# Substitutions in a minibinder against a DUF1508 domain-containing protein

The target was a DUF1508 domain-containing protein from Flavobacteriaceae.

Target sequence: MLKIKKESDTSYTFSLQSESGQTLLNSIPFNSREDIDKTIANLKVLIGQSSVFERKTDYNGKFLFTLNNSEGKILGKSMLYSSEAGMENGIKNLKTSISLLPDTIGL

Starting minibinder sequence: SRRTEAELRRIVGIAIEIAEEVLEKLAGQITGEQREDLESLLRRFKRLRDAGEFDMREARRVLISFNIELFVNFPEAYKEFVARVKQ

Predicted complex (target, then binder):
Amino acid sequence: MLKIKKESDTSYTFSLQSESGQTLLNSIPFNSREDIDKTIANLKVLIGQSSVFERKTDYNGKFLFTLNNSEGKILGKSMLYSSEAGMENGIKNLKTSISLLPDTIGL
Amino acid sequence: SRRTEAELRRIVGIAIEIAEEVLEKLAGQITGEQREDLESLLRRFKRLRDAGEFDMREARRVLISFNIELFVNFPEAYKEFVARVKQ
Repeated sequence: MLKIKKESDTSYTFSLQSESGQTLLNSIPFNSREDIDKTIANLKVLIGQSSVFERKTDYNGKFLFTLNNSEGKILGKSMLYSSEAGMENGIKNLKTSISLLPDTIGL
Repeated sequence: SRRTEAELRRIVGIAIEIAEEVLEKLAGQITGEQREDLESLLRRFKRLRDAGEFDMREARRVLISFNIELFVNFPEAYKEFVARVKQ
């Protein structure tokens, strides 16, 4: 589901996985535990906004997406998919995974 | 729909109780890093509780981190925390 990895005192990443353990999103590095926690806490609100998923192809014709914040900054990248349909299913599964995260709105 | 100071003080009190229960009951079962993280959050909560003025922004920040820590590492404590907050 949600995993947080501390690479160093100044480098934290998170990943979101499906119930089967497939990686759906790998985050950019964050400089502090506070920064990564604030980003995670805002994910539910963020995916309720339009245009946060940017769909891409790489130079080998593989498909991927990024999850972007409201300012257009990349927060994380998907794995590579061999098809557009696979990528779209990955987006759907990521939205489901984010919907299950703790609700911190209202604090 | 932001919580009031009184509501956040109550939630901080619950968070302290839950954190102390985890540290006591699971002392031999948690990693050193998990213990350090939870103890750090507990110190911040106690500072909030004991301060002359209640820092609402800090309380929200610490509660966000605590929520995520319990969700990731202590799922049963997370369920208890949510249930007590809703009471």

All structures and binding effects described here were predicted by computation, and none was measured.

## Trial 1: Arg3→Lys

Arg3→Lys, in the binder's N-terminal loop, was predicted to strengthen binding relative to the starting design. Both residues formed a backbone-to-backbone hydrogen bond with target Gly106, but arginine rested against that glycine, whereas lysine lay against target Leu107. Since the positive charge was conserved, the difference probably came from side-chain shape. The variant became the template, the best design so far and the basis for further substitutions.

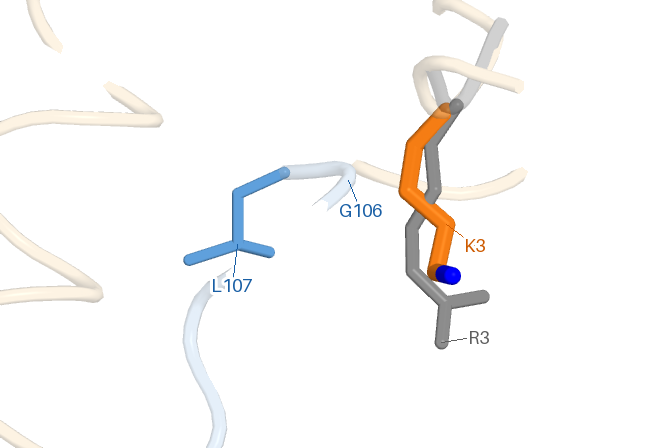
Arg3→Lys, with the old side chain in gray, the new one in orange, and target Gly106 and Leu107 in blue. Each close-up shows one of several predicted models, with close polar atoms joined by dashes; only those that persist from model to model count as bonds in the text.

## Trial 2: Asn67→Tyr

Predicted affinity rose with Asn67→Tyr in the binder's third helix. Asparagine had touched only target Thr104, while tyrosine also reached Pro102 and Leu107. An aromatic ring suits such nonpolar neighbors, and covering them plausibly explained the gain. Elsewhere, binder Arg2 met target Leu107, and binder Asp37 regained a salt bridge to target Arg33 seen in the starting design. Tyr67 joined the template.

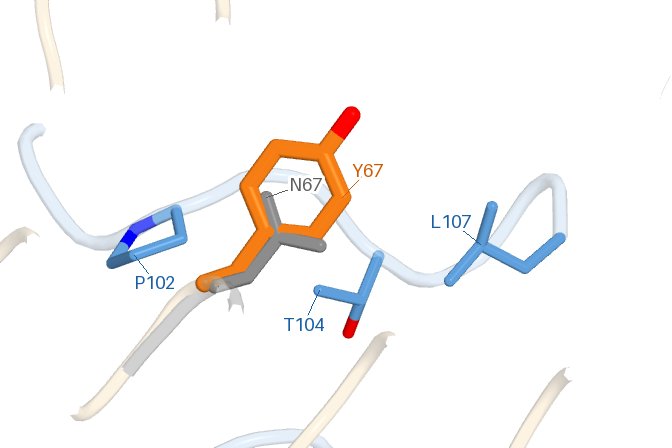
Asn67→Tyr beside target Pro102, Thr104 and Leu107.

## Trial 3: Phe71→Val

With Phe71→Val, one turn farther along the helix, the binder was predicted to bind far worse than the template. Phenylalanine had spanned a hydrophobic patch of target Leu2, Leu100, Leu101 and Pro102. Valine reached only the proline, probably leaving much of the patch uncovered. Binder Ile64 also lost contact with target Thr104, as did binder Tyr67 with target Leu107. Phe71 was retained.

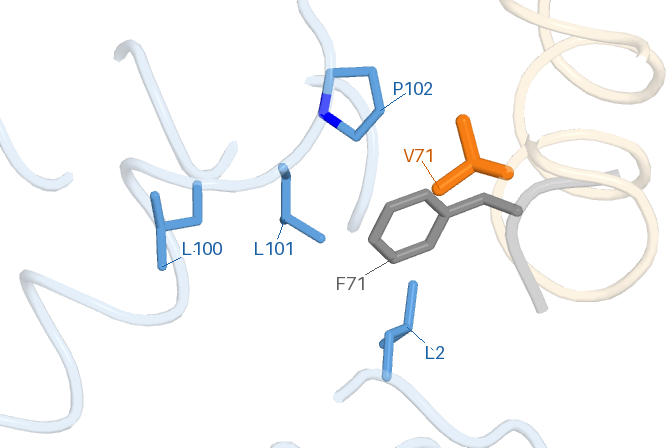
Phe71→Val with target Leu2, Leu100, Leu101 and Pro102.

## Trial 4: Phe71→Trp

Phe71→Trp was predicted to weaken binding, though less than valine had. Tryptophan touched the same target residues as phenylalanine, so the contacts did not explain the loss. Taken together, the two substitutions suggested a patch that needed a sizable side chain but fitted a phenyl ring better than the larger indole. The template was unchanged.

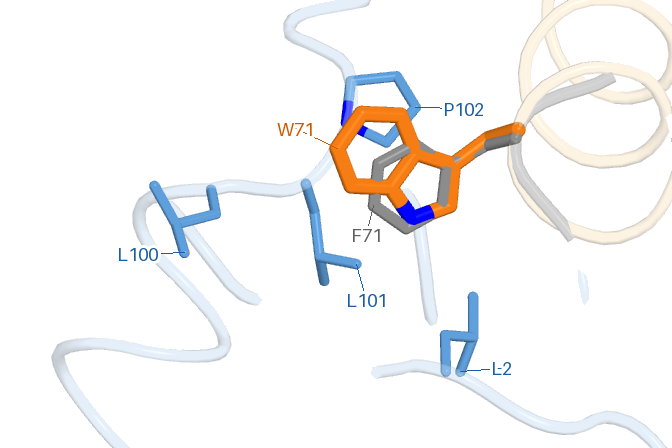
Phe71→Trp with target Leu2, Leu100, Leu101 and Pro102.

## Trial 5: Ser65→Glu

Ser65→Glu, in the third helix, left predicted affinity about the same. Serine had formed a hydrogen bond with target Asp37. Glutamate instead lay against target Arg33 and Asp37, bringing its negative charge close to the aspartate's. Binder Arg61 gained packing against target Glu34, while binder Asp37 lost its salt bridge to target Arg33. The added packing may have offset the poorer electrostatics. Ser65 stayed.

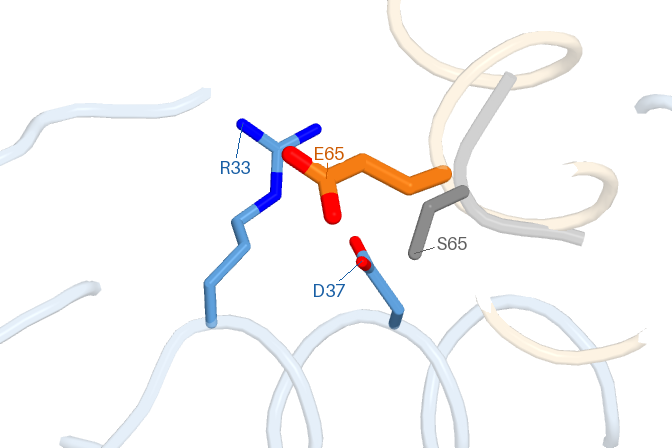
Ser65→Glu near target Arg33 and Asp37.

## Trial 6: Phe66→Leu

The Phe66→Leu variant was predicted to bind about as well as the template. Although this position lay in the third helix between interface residues, neither side chain made a persistent contact with the target. Consecutive helical residues point in different directions, which probably accounted for the tolerance. The substitution was not carried forward.

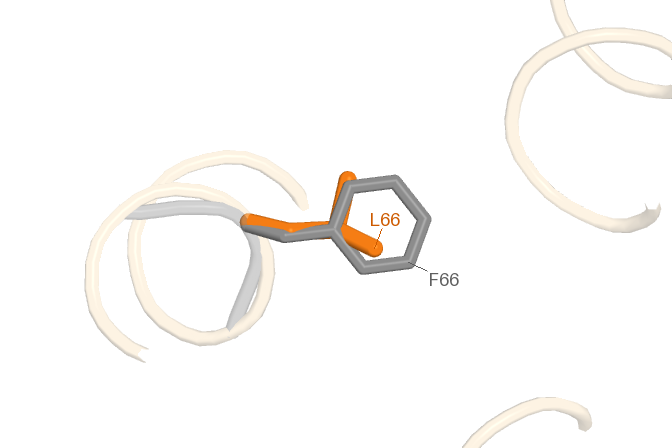
Phe66→Leu, with no target residue near enough to be drawn.

## Trial 7: Ile68→Val

Predicted affinity fell with Ile68→Val in the third helix. Both side chains sat against Asp37 and Ile40 on a target helix, and binder Ser65 gained packing against target Asp37, so no lost partner explained the decline. Valine is one methylene group smaller and may have filled the same space less snugly. The template kept Ile68.

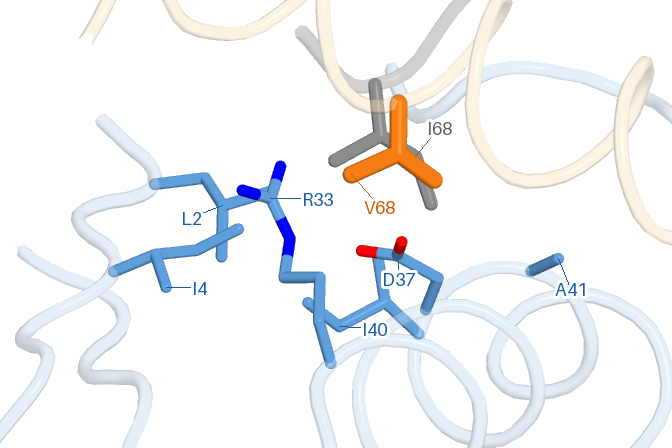
Ile68→Val among target Leu2, Ile4, Arg33, Asp37, Ile40 and Ala41.

## Trial 8: Arg60→Ile

Arg60→Ile, earlier in the same helix, was predicted to weaken binding greatly. Arginine had both leaned on target Leu107 and hydrogen-bonded to its backbone. Isoleucine preserved the packing, but its side chain could donate no hydrogen bond. Binder Arg2 also lost contact with Leu107, and binder Lys3 lost its backbone bond to target Gly106. Arg60 thus appeared to help hold the end of the target chain against the binder's loop, and it was retained.

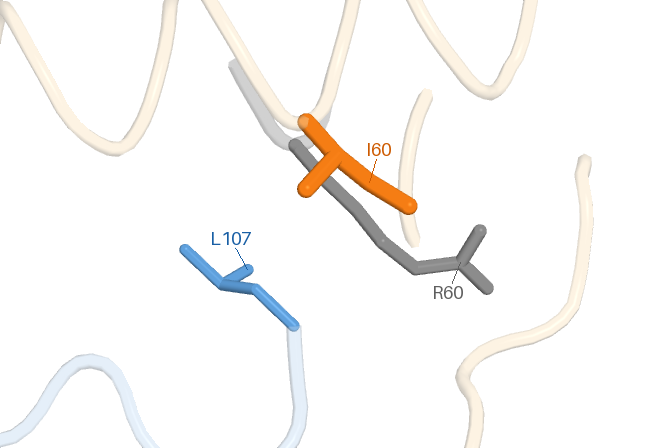
Arg60→Ile beside target Leu107.

## Trial 9: Ser65→Phe

The binder carrying Ser65→Phe was predicted to bind worse. The hydrogen bond to target Asp37 gave way to ring contacts with target Glu34 and Asp37, and a salt bridge appeared between binder Glu33 and target Lys6. Glutamate had given up the same hydrogen bond at no net cost, so the likelier problem was a bulky nonpolar ring crowding acidic groups that favor water or polar partners. Serine remained in the template.

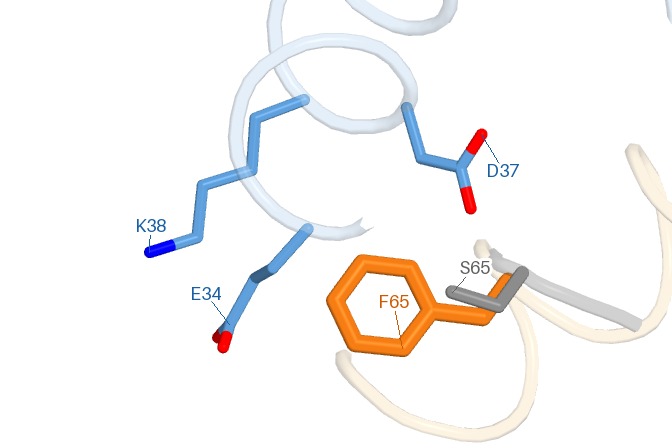
Ser65→Phe near target Glu34, Asp37 and Lys38.

## Trial 10: Leu63→Tyr

Predicted affinity fell sharply with Leu63→Tyr in the third helix. Tyrosine still touched target Leu107, as leucine had, but binder Tyr67 lost its contact with that residue and binder Phe71 parted from target Leu100. The larger, more rigid side chain may have disturbed the fit farther along the helix. It was not adopted.

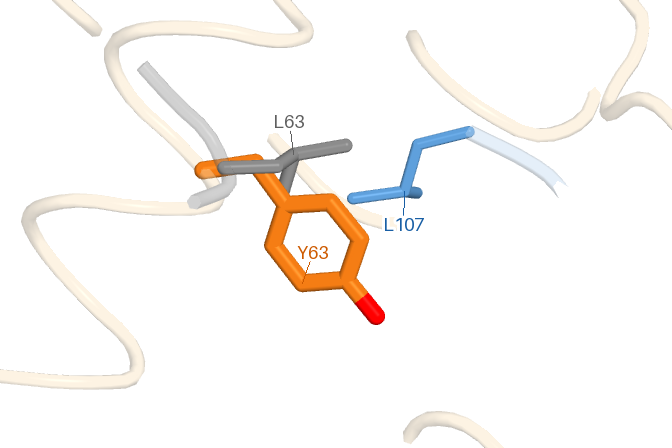
Leu63→Tyr beside target Leu107.

## Trial 11: Ser1→Val

Ser1→Val, at the binder's N-terminus, made little difference to predicted binding. Either residue only grazed target Gly106, so the added nonpolar surface probably had little to cover. The salt bridge between binder Asp37 and target Arg33 again disappeared without evident cost. Ser1 was kept.

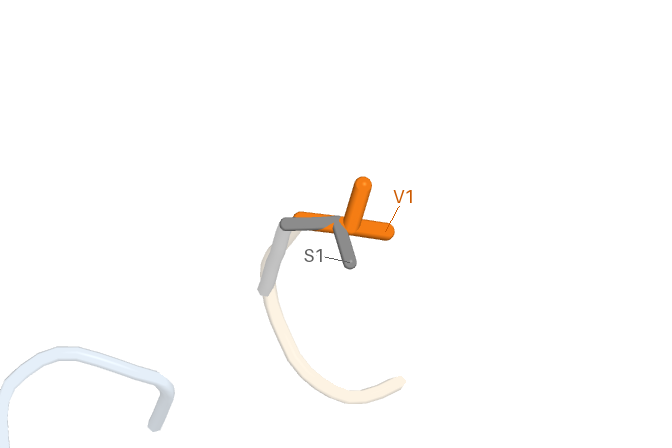
Ser1→Val, with no target residue close enough to appear.

## Trial 12: Tyr78→Phe

With Tyr78→Phe in the fourth helix, the design was predicted to bind much worse. Both rings rested on target Pro102, and that contact did not explain why the hydroxyl mattered. The losses lay in the third helix, where binder Ile64, Tyr67 and Phe71 separated from target Thr104, Leu107 and Leu100, respectively. Tyr78 may have supported the seating of that helix indirectly, and it stayed in the template.

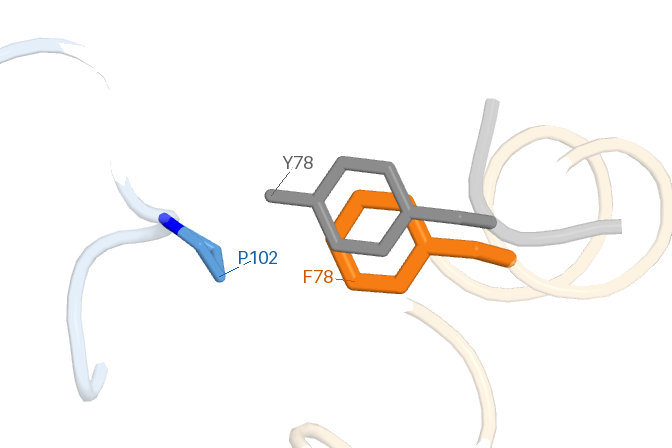
Tyr78→Phe next to target Pro102.

## Trial 13: Arg61→Asn

Predicted affinity held roughly steady after Arg61→Asn in the third helix. Arginine had formed a salt bridge with target Glu34, whereas the shorter, neutral asparagine merely brushed target Glu34 and Lys38. The bridge apparently contributed little, as often happens when water competes for both charges. The template retained Arg61.

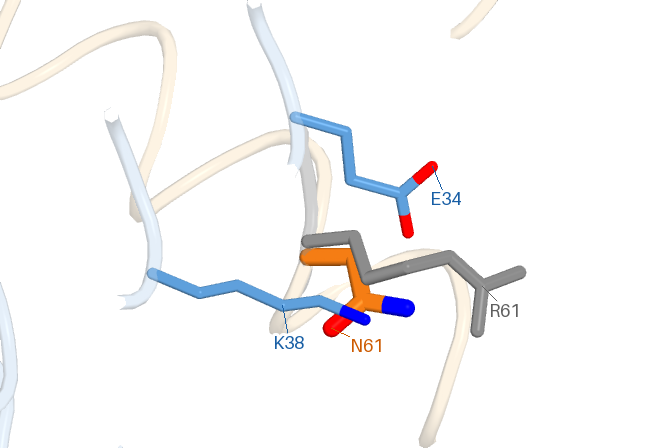
Arg61→Asn near target Glu34 and Lys38.

## Trial 14: Asp37→Phe

Asp37→Phe, in the binder's second helix, was predicted to strengthen binding. The aspartate's salt bridge to target Arg33, which had come and gone in earlier variants, was replaced by packing of the ring against the same arginine. Arginine offers a flat guanidinium group and an aliphatic stem as well as a charge, and an aromatic face may have made better use of them. Phe37 entered the template alongside Lys3 and Tyr67.

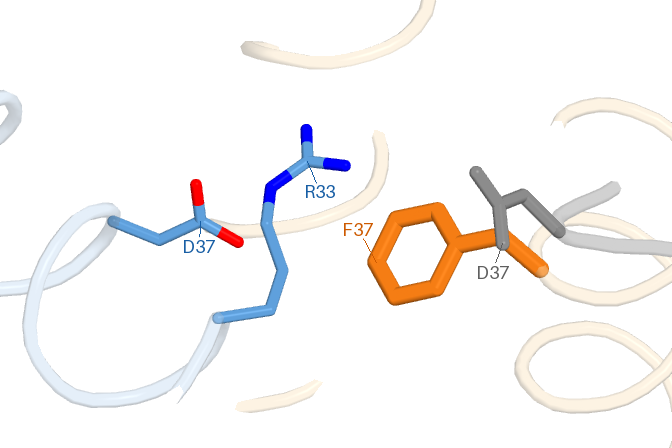
Binder Asp37→Phe with target Arg33 and the target's own Asp37.

## Trial 15: Lys3→Arg

Lys3→Arg restored the starting residue in the new template, and predicted affinity fell. Lysine's contact with target Leu107 and its backbone hydrogen bond to target Gly106 were both lost, leaving arginine simply resting against the glycine. Binder Ile64 also drew away from target Thr104. The result agreed with the first trial, and Lys3 was kept.

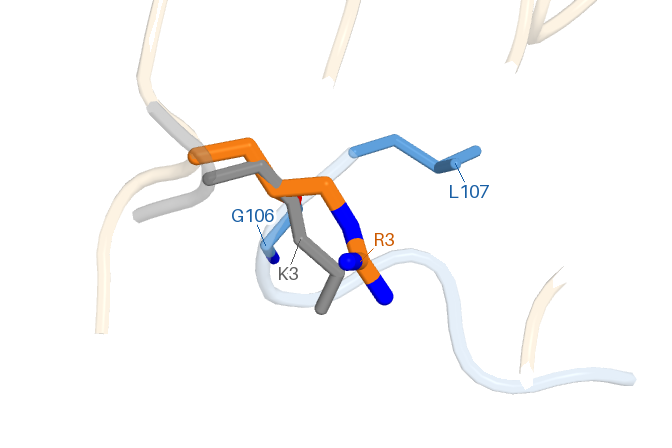
Lys3→Arg beside target Gly106 and Leu107.

## Trial 16: Lys3→Ala

Lys3→Ala was predicted to leave binding essentially unchanged. Alanine gave up the contact with target Leu107 but preserved the backbone hydrogen bond to target Gly106. Lysine's charge and reach therefore seemed dispensable, and its advantage over arginine more likely reflected an awkward fit of arginine in this loop. The template continued with lysine.

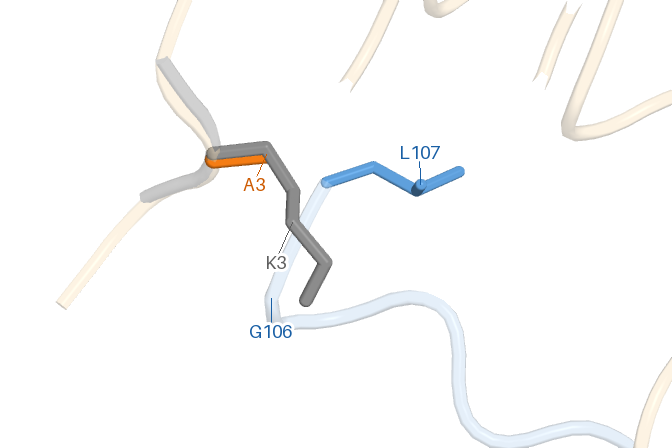
Lys3→Ala beside target Gly106 and Leu107.

## Trial 17: Phe37→Thr

The Phe37→Thr variant was predicted to bind worse than the template. Where the ring had lain against target Arg33, the small, polar threonine scarcely reached it. This supported the inference that the position benefited from a broad surface against the arginine. Phe37 remained.

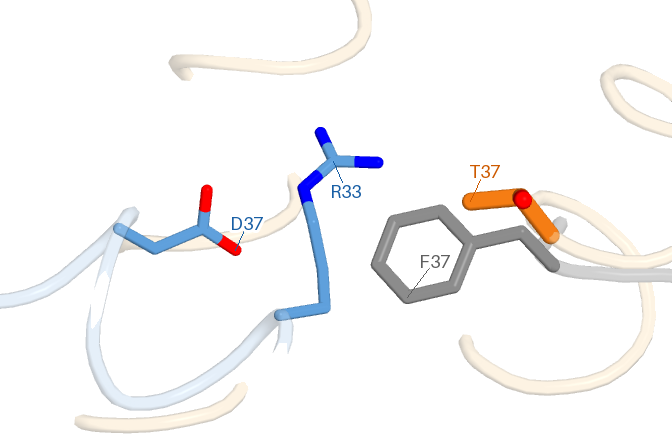
Phe37→Thr near target Arg33 and Asp37.

## Trial 18: Leu63→Arg

Leu63→Arg brought a large fall in predicted affinity. Leucine's contact with target Leu107 vanished, and arginine made only a glancing approach to target Thr104. Binder Lys3 lost both its backbone bond to target Gly106 and its contact with Leu107, while binder Ile64 separated from target Asp37. A long, charged side chain probably could not provide the nonpolar seat that Leu107 needed. The template was unchanged.

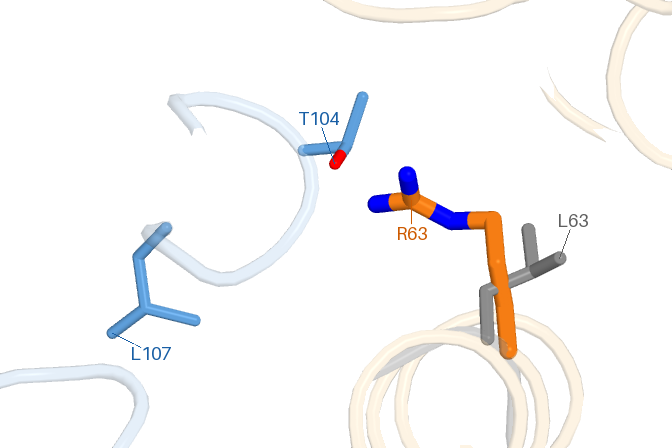
Leu63→Arg with target Thr104 and Leu107.

## Trial 19: Leu63→Phe

Leu63→Phe was predicted to weaken binding, although less severely than tyrosine or arginine had. Phenylalanine maintained the contact with target Leu107, but neighboring binder Ile64 lost its contact with target Thr104. The series suggested that shape and polarity both mattered here, since a nonpolar ring did worse than leucine and the large side chains with polar ends did worse still. Leu63 was retained.

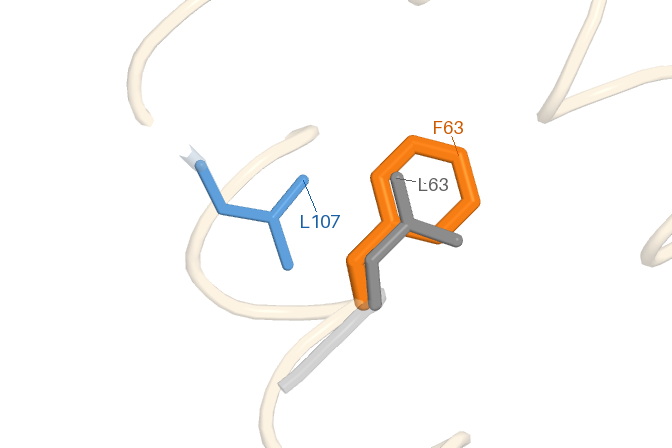
Leu63→Phe beside target Leu107.

## The final design: Arg3→Lys + Asp37→Phe + Asn67→Tyr

The best design carried Arg3→Lys + Asp37→Phe + Asn67→Tyr. It was predicted to bind far better than the starting minibinder, and its interface was modelled with confidence.

Final sequence: SRKTEAELRRIVGIAIEIAEEVLEKLAGQITGEQREFLESLLRRFKRLRDAGEFDMREARRVLISFYIELFVNFPEAYKEFVARVKQ

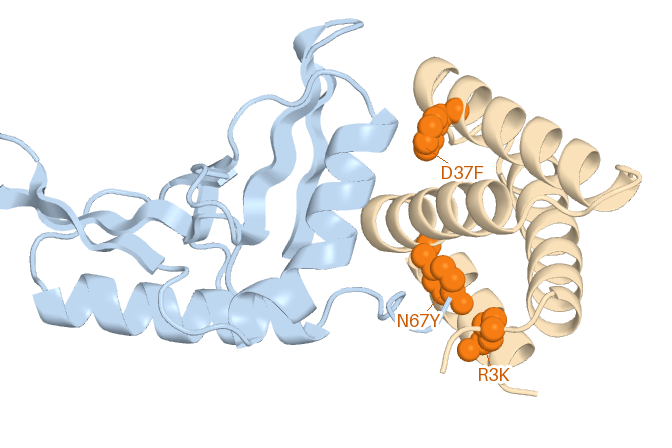
The whole final complex, with the target in pale blue, the binder in pale orange and the side chains that differ from the start as orange spheres.

## What the predictions favored for this target

The predictions favored a binder whose third helix fitted closely against the target's terminal loop, from Leu101 to Leu107. Around target Leu107, this called for arginine at binder position 60 to bond to the backbone, leucine at 63 for nonpolar packing, and tyrosine at 67 to extend the cover to target Pro102 and Thr104. Binder position 3 appeared to contribute mainly through its backbone bond to target Gly106, with lysine or alanine preferred to arginine.

On the adjoining hydrophobic surface, the preferred binder residues were Phe71 against target Leu2, Leu101 and Pro102, and Tyr78, with its hydroxyl, against Pro102. Along the target helix bearing Arg33, Asp37 and Ile40, the predictions favored isoleucine at binder position 68, an aromatic ring at 37 and a polar residue at 65. Binder positions 1, 61 and 66 tolerated the one substitution tried at each, and the salt bridges from 37 and 61 proved dispensable in the models.

The changes to avoid were shrinking binder Phe37, Ile68 or Phe71, enlarging Phe71, placing a ring or a positive charge at 63, putting a bulky nonpolar group at 65, and removing the polar groups of Arg60 or Tyr78. Several of these kept their own target partners while neighboring contacts disappeared, so predicted affinity seemed to depend on how well each side chain let the rest of the interface fit.